Scientist: The target is a DUF433 domain-containing protein from Jiangella: MCVCHPWHTEGVNGFDRITIEPGKMGGQPCIRGHRLTVEHLLRLIGAGWSLEQVQEEFPFIEAADLQQAIAYASFSVREFHLPVKQSA

The starting antibody Fv, with each chain numbered sequentially, is: VH: EVKLVESGGGLVKPGGSLKLSCAASGFKFRFYDESWVRQTPEKRLEWVVSIASDGSTYYLDSVKGRFTVSRDNARNILYLQMTSLRSEDTAMYFCARRLTFYSPNPEELDVWGAGTSVTVSS VL: DVLMTQTPLSLPVSLGDQASISCRSSQTLVTYEGDNDLDWFLQKPGQSPKLLIYKASNRFSGVPDRFSGSGSGTDFTLKISRVEAEDLGVYYCFQDNTDKYTFGGGTKLEIK

Predicted complex (target, then binder):
Amino acid sequence: MCVCHPWHTEGVNGFDRITIEPGKMGGQPCIRGHRLTVEHLLRLIGAGWSLEQVQEEFPFIEAADLQQAIAYASFSVREFHLPVKQSA
Amino acid sequence: EVKLVESGGGLVKPGGSLKLSCAASGFKFRFYDESWVRQTPEKRLEWVVSIASDGSTYYLDSVKGRFTVSRDNARNILYLQMTSLRSEDTAMYFCARRLTFYSPNPEELDVWGAGTSVTVSS
Amino acid sequence: DVLMTQTPLSLPVSLGDQASISCRSSQTLVTYEGDNDLDWFLQKPGQSPKLLIYKASNRFSGVPDRFSGSGSGTDFTLKISRVEAEDLGVYYCFQDNTDKYTFGGGTKLEIK
């Protein structure tokens, strides 16, 4: 079976709008090879930005990018989670 | 009008320090990557450091640990703190906005300042 | 690091001649979406560098159509179809495909 490297020709693990490239944004997941990380995009959304507000500053962003960024983050939470404040 | 203006250059002795400033106007500074690029006396262009809109920084290996880039988004100022200066740091220092992808408006692509001169000499 | 090799280092021409400058990168500059992260700058005497060509082949605003860029991957060319006096200076290729940006060594375009 021939194994192709997804970061050269395809997206990350079936997320075709999420790229991980050595030496680009320190190897962080980015949107379609642009210098906007998944983390930064989701941080803007978490701060209350609408998609339209994001697009004013990052015109290349499409709704599908945000949907995949969210799905990618959701997948990551399933595989890895950070400690949070425990219930008393 | 998109504009970048550098200041803070001068003559220092080896081992000395300088802080360069780049005042930006005419664009939404906090959403752009900014870089310092230097031109040696031999006219070679050498990228020095970038700071991304998310605050991530990337340094030329020979300046890592000696130079620190920062940005003040409230004042639209990019800084370069230089320490432990060496003679090979002698150059004209430019600040530049990196934007070749984002622009449907060509006037805002790849804006450079006029530069500020740094001389490191005994 | 991405090494950018420009040739020639000096290019003497007569006005009206065609000029051609080569730039080669040590690794591919093709982006995920198929663009090439290769720019060309011109620095005229006493000035800062000015963008001429971005993404290998796109002329920046105000750049005359006698300038053209071509190439893909690792091998790129800037052509000037009819050199004029205002075209004199040093030309640099540049890559920002990686976080550590690099410039070519420069090509000085000068009159014979």
């Amino acid at each position: 079976m021939c194994v192709c490297h997804p970061w050269h020709t395809e997206g990350v693990n079936g997320f075709d709008r999420i790229t991980i490239e050595p030496g680009k944004m320190g190897g962080q997941p980015c949107i379609r090879g642009h210098r906007l990380t998944v983390e930064h995009l989701l941080r803007l959304i978490g701060a209350g930005w609408s998609l339209e507000q994001v697009q004013e500053e990052f015109p290349f962003i499409e709704a599908a990018d945000l949907q995949q960024a969210i799905a990618y983050a959701s997948f990551s939470v399933r595989e890895f989670h950070l400690p949070v404040k425990q219930s008393a | 009008e998109v504009k970048l203006v550098e200041s803070g250059g001068g003559l220092v002795k080896p081992g000395g320090s300088l802080k360069l400033s780049c005042a930006a106007s005419g664009f939404k500074f906090r959403f752009y990557d900014e870089s310092w690029v230097r031109q040696t006396p031999e006219k070679r262009l050498e990228w020095v450091v970038s700071i991304a809109s998310d605050g991530s920084t990337y340094y030329l290996d020979s300046v890592k640990g000696r130079f620190t880039v920062s940005r003040d988004n409230a004042r639209n100022i990019l800084y370069l703190q230089m320490t432990s200066l060496r003679s090979e740091d002698t150059a004209m220092y430019f600040c530049a906005r990196r934007l070749t992808f984002y622009s449907p408006n060509p006037e805002e692509l790849d804006v450079w300042g006029a530069g500020t001169s740094v001389t490191v000499s005994s | 690091d991405v090494l950018m090799t420009q040739t020639p280092l000096s290019l003497p021409v007569s006005l009206g001649d065609q000029a051609s400058i080569s730039c080669r990168s040590s690794q591919t500059l093709v982006t995920y979406e198929g663009d090439n992260d290769l720019d060309w700058f011109l620095q005229k005497p006493g000035q800062s560098p000015k963008l001429l060509i971005y993404k290998a082949s796109n002329r920046f605003s105000g750049v005359p159509d006698r300038f053209s860029g071509s190439g893909s991957g690792t091998d790129f060319t800037l052509k000037i179809s009819r050199v004029e006096a205002e075209d004199l200076g040093v030309y640099y290729c540049f890559q920002d495909n990686t976080d550590k940006y690099t410039f070519g060594g420069g090509t000085k375009l000068e009159i014979k």

Colleague: All structures and binding changes here are computed predictions, not observations.

Scientist: The first round combines VH S53K, VH Y58E and VL D99A. VH S53 grazes target H40, and VH Y58 rests on target M25. VL D99 grips the target's G23–G26 loop and forms a salt bridge with its R35. Tell me if these mutations compromise binding.

Colleague: Yes, predicted binding is compromised, with no reliable pose. Alanine cannot replace the aspartate's side-chain bonds, a plausible cost, though any of the three could be responsible.

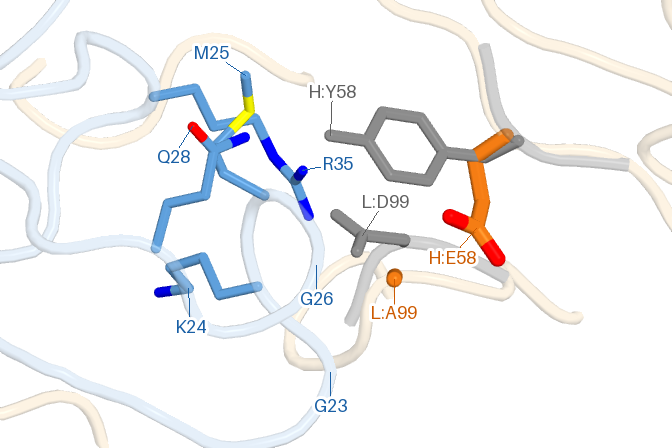
VL D99A and VH Y58E on the earlier pose near target G23–G26 and R35, with old side chains gray, new ones orange and target residues blue. These views use one predicted model apiece and draw its polar contacts as dashes; the discussion ignores those that don't recur across predictions.

Scientist: VL Y101 brushes target R35. Does Y101W compromise binding relative to the current lead, our starting design?

Colleague: It does, in the prediction, and the placement becomes uncertain. The larger ring may not fit beside R35.

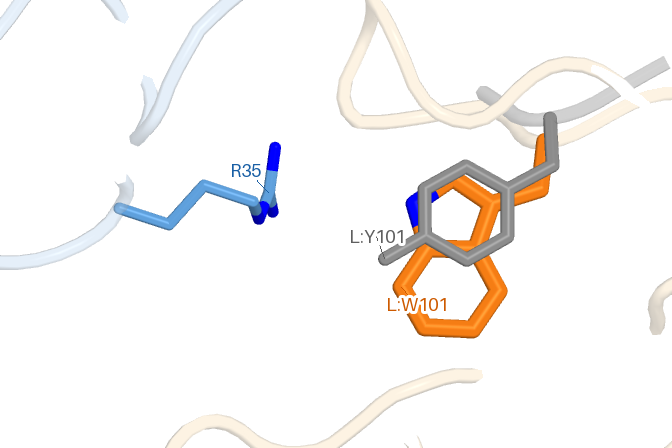
VL Y101W beside target R35.

Scientist: VH F31 packs against target W49, E57 and F58. VL Y32 touches target T19 and R32 and hydrogen-bonds to the D16 backbone. VL E33 pairs with target R32 and hydrogen-bonds to H34. Is the VH F31H, VL Y32L, VL E33F variant a poorer binder?

Colleague: Yes, a poorer predicted binder, without a dependable pose. Hydrophobic packing, hydrogen bonds and a salt bridge are all at stake, so I can't single one out.

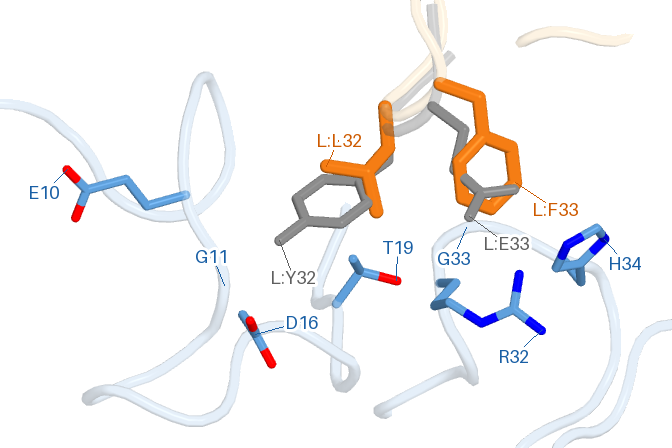
VL Y32L and E33F on the earlier pose near target D16, T19, R32 and H34.

Scientist: Tell me if VL Y32E alone, replacing that ring against target T19 and R32, compromises binding.

Colleague: Predicted binding suffers, and no clear pose emerges. Glutamate probably loses the ring's packing while bringing negative charge near target E10 and D16.

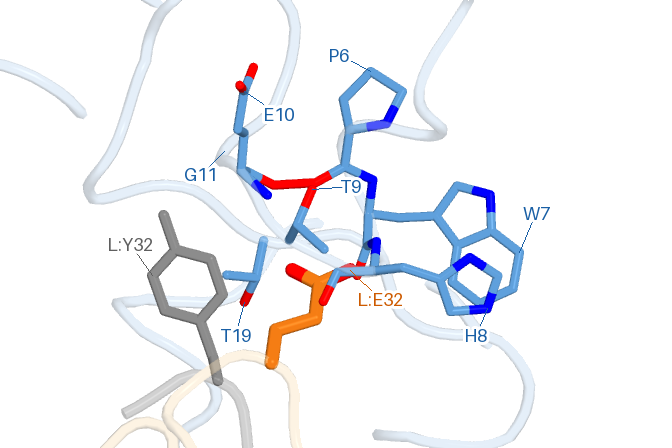
VL Y32E on the earlier pose near target E10, G11 and T19.

Scientist: Does VH Y58L, at the contact with target M25, compromise binding?

Colleague: Yes, it is predicted to, and the docking is uncertain. Methionine often packs well against aromatic faces, so hydrophobicity alone may not suffice.

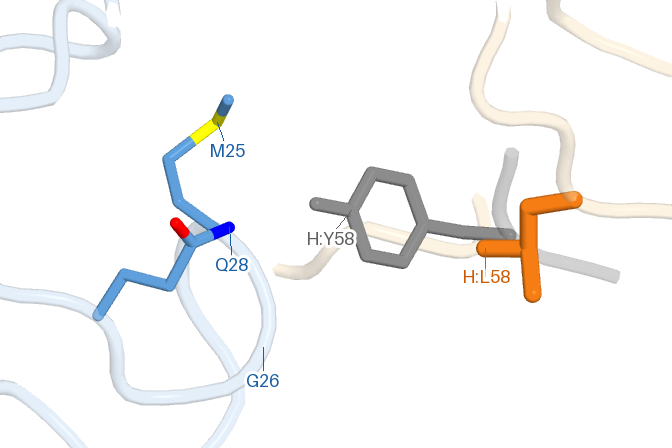
VH Y58L near target M25, G26 and Q28.

Scientist: VL E33Q removes the charge facing target R32 and H34. Is that variant a poorer binder?

Colleague: No, a roughly equivalent one in the model. Glutamine keeps the H34 hydrogen bond and trades the salt bridge for a bond to the R32 backbone. Reach and hydrogen bonding may matter more than charge.

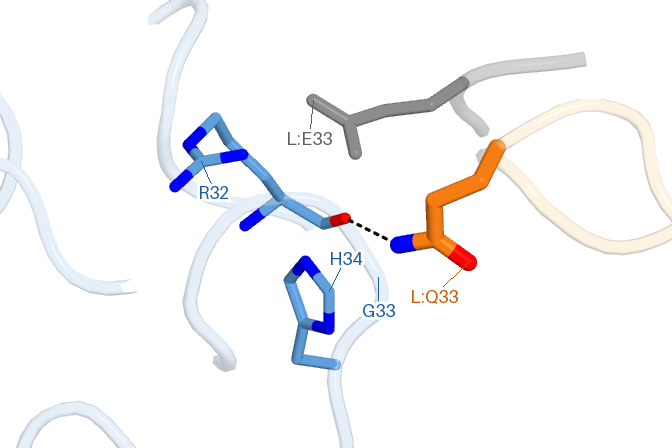
VL E33Q beside target R32, G33 and H34.

Scientist: VH S53 hardly reaches target H40. Tell me if S53Y compromises binding.

Colleague: No, predicted binding is intact, at about the same level. Tyrosine contacts target M25, L36 and H40 and bonds to the R35 and T37 backbones. However, VH D54 leaves H40 and VL D96 loses its backbone bond to R35, perhaps cancelling the gain.

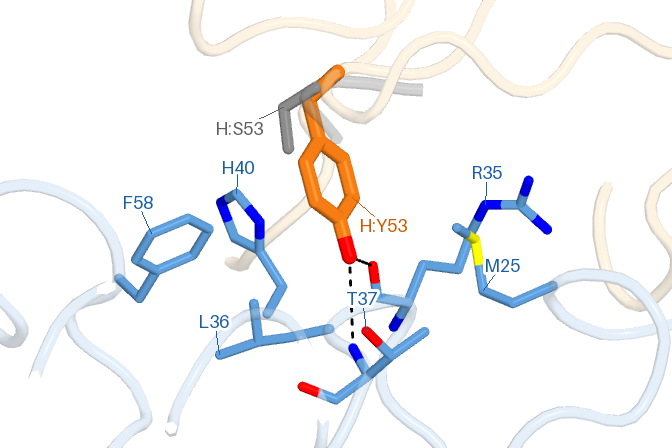
VH S53Y among target M25, R35, L36, T37 and H40.

Scientist: Back on the starting design, take VH F31Y at target W49, VL Y32R at target T19, and VL D96Q, whose backbone bonds to target R35. Do they compromise binding?

Colleague: Yes, the prediction worsens and offers no trustworthy pose. Losing the VL Y32 ring again is a suspect, but it isn't isolated here.

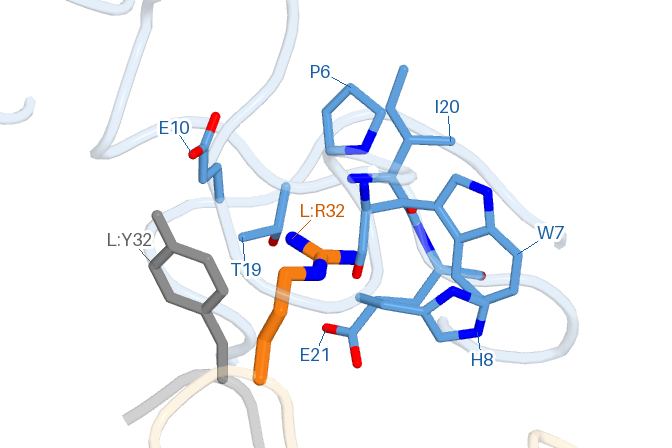
VL Y32R on the earlier pose near target E10, T19 and E21.

Scientist: VH R30 only skims target W49. Is the R30G variant a poorer binder?

Colleague: No, it is a better predicted binder and becomes the current lead. Glycine makes no lasting contact, and VH K28 loses its salt bridge to target E57. But VH A52, T100 and F101 gain packing on target M25, R35 and F58, respectively. Shedding a bulky side chain may let the loops settle closer.

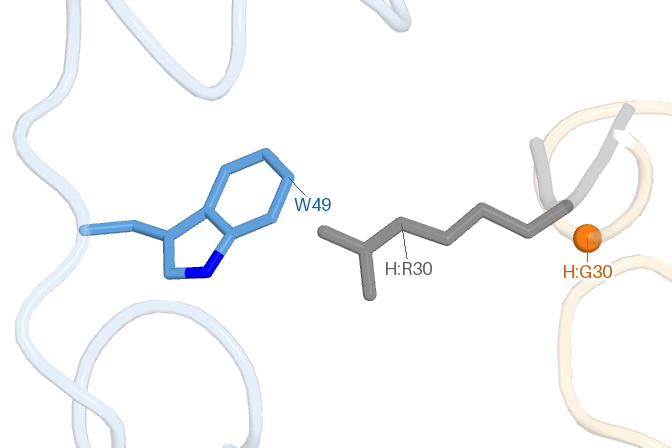
VH R30G near target W49.

Scientist: VH F31 now lies against target W49 and E57, and VH S56 grazes target Q28. Tell me if F31L with S56E compromises binding.

Colleague: No, computed binding is about level, so the lead stays. Leucine covers W49, E57 and target F58, while glutamate still only grazes Q28. VH Y32 and D54 add hydrogen bonds to E57 and Q28. In this combination, a nonaromatic hydrophobe seems adequate.

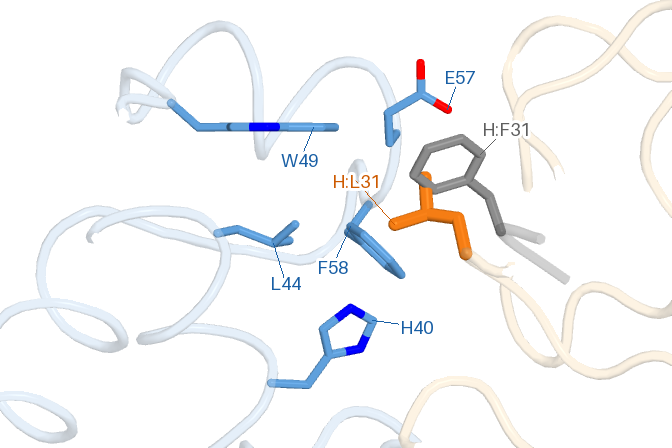
VH F31L among target H40, L44, W49, E57 and F58.

Scientist: Does VL E33D, keeping the charge facing target R32 and H34, compromise binding?

Colleague: Yes, predicted binding drops and the pose is unresolved. Aspartate is one carbon shorter. Since glutamine is tolerated, insufficient reach is the likely explanation.

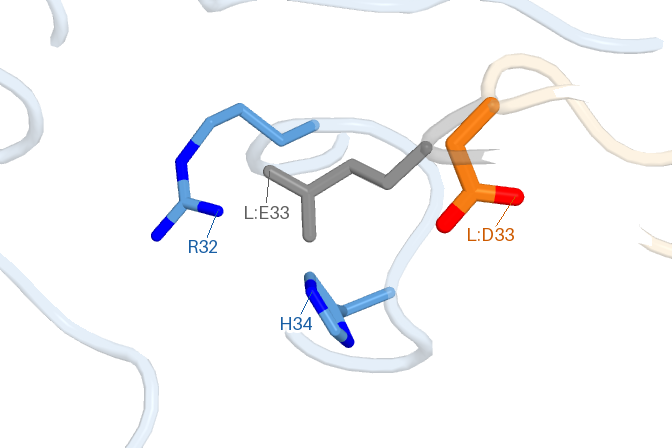
VL E33D near target R32 and H34.

Scientist: VH Y58 touches target M25, VH P104 touches target P59, and VL N97 brushes target G23 and K24. Is the VH Y58F, VH P104K, VL N97K variant a poorer binder?

Colleague: No, it is predicted to bind better, and all three carry forward. Phenylalanine keeps the M25 contact, suggesting the hydroxyl is dispensable. Neither lysine makes much contact, but VH D33 gains a salt bridge and VL Y101 a hydrogen bond, both with target R35. No single mutation can take the credit.

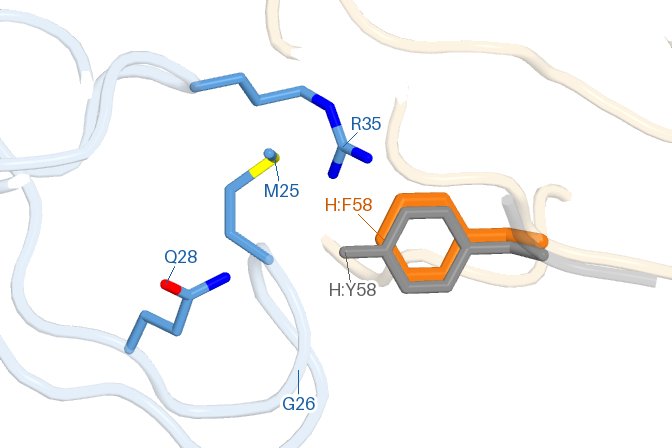
VH Y58F near target M25, G26, Q28 and R35.

Scientist: Neither VH F29 nor VL K100 consistently touches the target. Tell me if VH F29Y with VL K100P compromises binding.

Colleague: It doesn't; predicted binding strengthens, giving a new lead. Tyrosine just reaches target E57, and proline has no stable contact. The VL D96 and K97 backbones bond to target R35, and VH D54 no longer crowds the like-charged target E39, although VH D33 loses its salt bridge. Indirect effects on loop shape seem likely.

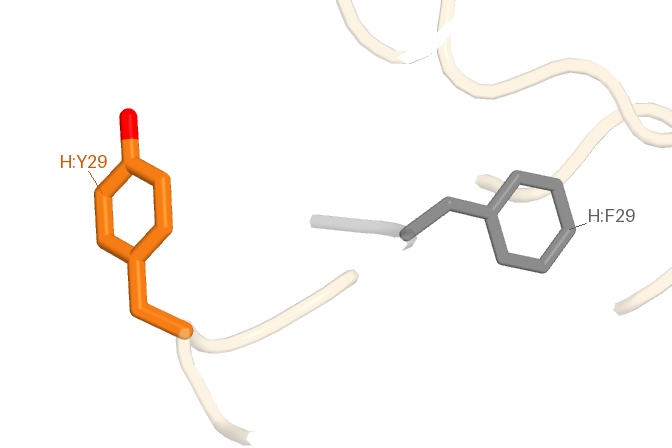
VH F29Y with the old binder laid onto the new pose and no target residue near enough to draw.

Scientist: Next come VH Y29G, VH S53F and VL D96N. The old residues graze target E57, graze target H40 and bond through the backbone to target R35, respectively. Do these compromise binding relative to the current lead?

Colleague: Yes, in the model they do. Phenylalanine packs against target L36, H40 and F58, but glycine and asparagine hold no contact. VL E33 loses its bond to target H34, and VL K97 its bond to R35. Those losses may outweigh the new packing.

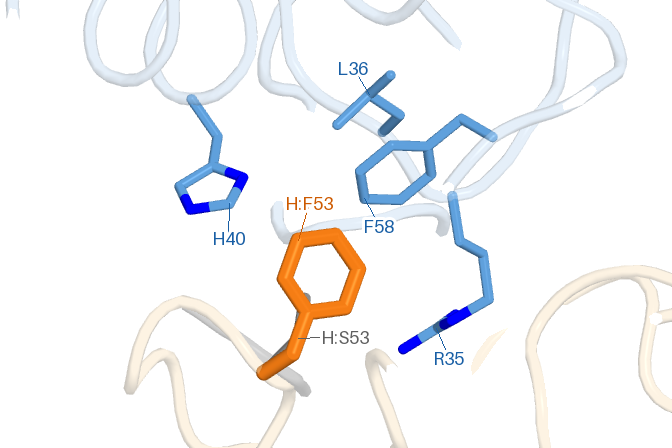
VH S53F among target R35, L36, H40 and F58.

Scientist: VL Y32 now lies against target G11, D16, T19 and R32 and bonds to the D16 backbone. Is the Y32W variant a poorer binder?

Colleague: Yes, poorer by prediction. Tryptophan keeps T19 and R32 but loses G11 and D16. The site seems to need both tyrosine's shape and its hydroxyl.

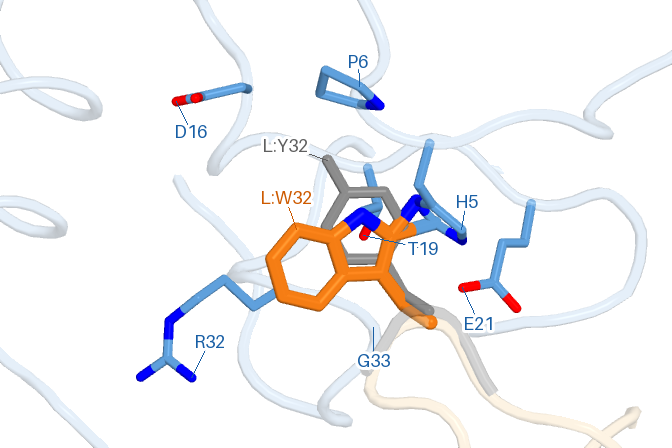
VL Y32W near target D16, T19 and R32.

Scientist: VH F101 packs against target F58, P59 and F60, VL E33 holds target R32 and H34, and VL Y101 holds target R35. Tell me if VH F101L, VL E33W and VL Y101Q compromise binding.

Colleague: Yes, predicted binding is severely compromised, with no credible pose. Disturbing three contact sites together probably explains the size of the drop, though their shares are unknown.

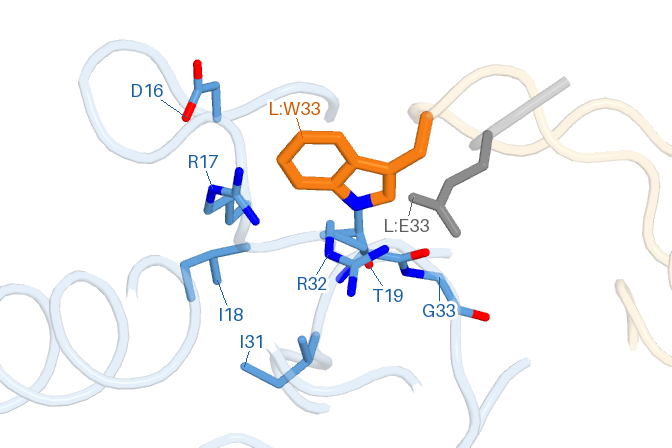
VL E33W near target D16, T19 and R32.

Scientist: Does VH S53L, at that light contact with target H40, compromise binding?

Colleague: No, it about matches the lead in the prediction and isn't kept. Leucine reaches target F58, and VH D33 regains target R35, but the VL D96 and K97 backbones let go of R35. As with tyrosine, extra bulk seems to trade one contact for another.

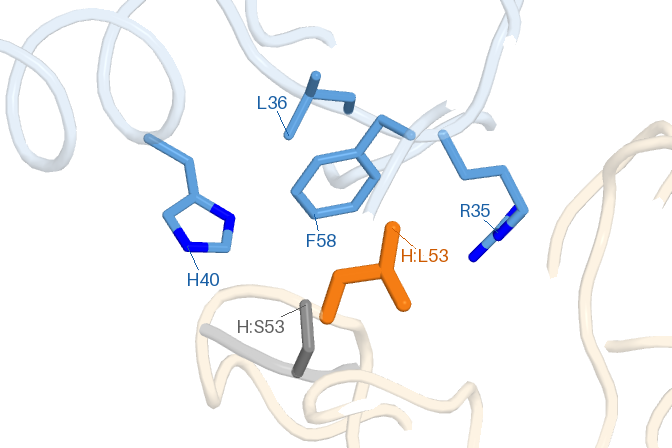
VH S53L among target R35, L36, H40 and F58.

Scientist: VH T100 currently has no persistent target contact. Is the T100P variant a poorer binder?

Colleague: No, it is a better predicted binder and takes the lead. Proline packs against target F58, the VH G30 and F31 backbones bond to target E57, and VH D33 pairs with target R35. VL D96 and K97 lose their R35 bonds. Proline may stiffen CDR-H3 while supplying a nonpolar surface.

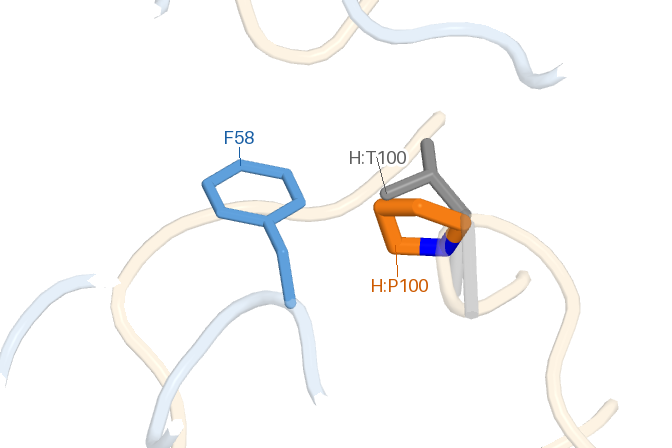
VH T100P beside target F58.

Scientist: Which design is best overall?

Colleague: This one, carrying VH F29Y, R30G, Y58F, T100P and P104K with VL N97K and K100P. It has a confidently modelled interface and is predicted to bind far better than the start: VH: EVKLVESGGGLVKPGGSLKLSCAASGFKYGFYDESWVRQTPEKRLEWVVSIASDGSTFYLDSVKGRFTVSRDNARNILYLQMTSLRSEDTAMYFCARRLPFYSKNPEELDVWGAGTSVTVSS VL: DVLMTQTPLSLPVSLGDQASISCRSSQTLVTYEGDNDLDWFLQKPGQSPKLLIYKASNRFSGVPDRFSGSGSGTDFTLKISRVEAEDLGVYYCFQDKTDPYTFGGGTKLEIK

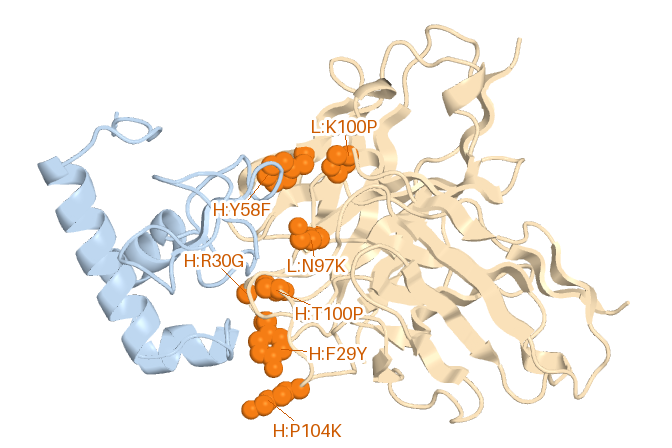
The final complex, with the target pale blue, the binder pale orange and the mutated side chains as orange spheres.

Scientist: What does this target want from a binder?

Colleague: The predictions favor surrounding target R35 with aspartates at VH 33 and VL 99 and tyrosine at VL 101, with VL D99 also holding the target's G23–M25 backbone. They favor tyrosine at VL 32 for target D16, T19 and R32, and glutamate or glutamine at VL 33 for target R32 and H34.

Target M25 suits an aromatic ring at VH 58. The patch around target W49, E57 and F58 suits a hydrophobe at VH 31, glycine at VH 30 and proline at VH 100.

The predictions argue against replacing VL Y32, shortening VL E33, putting leucine at VH 58 or tryptophan at VL 101, and changing several anchors at once. Enlarging VH S53 adds contacts without a predicted gain.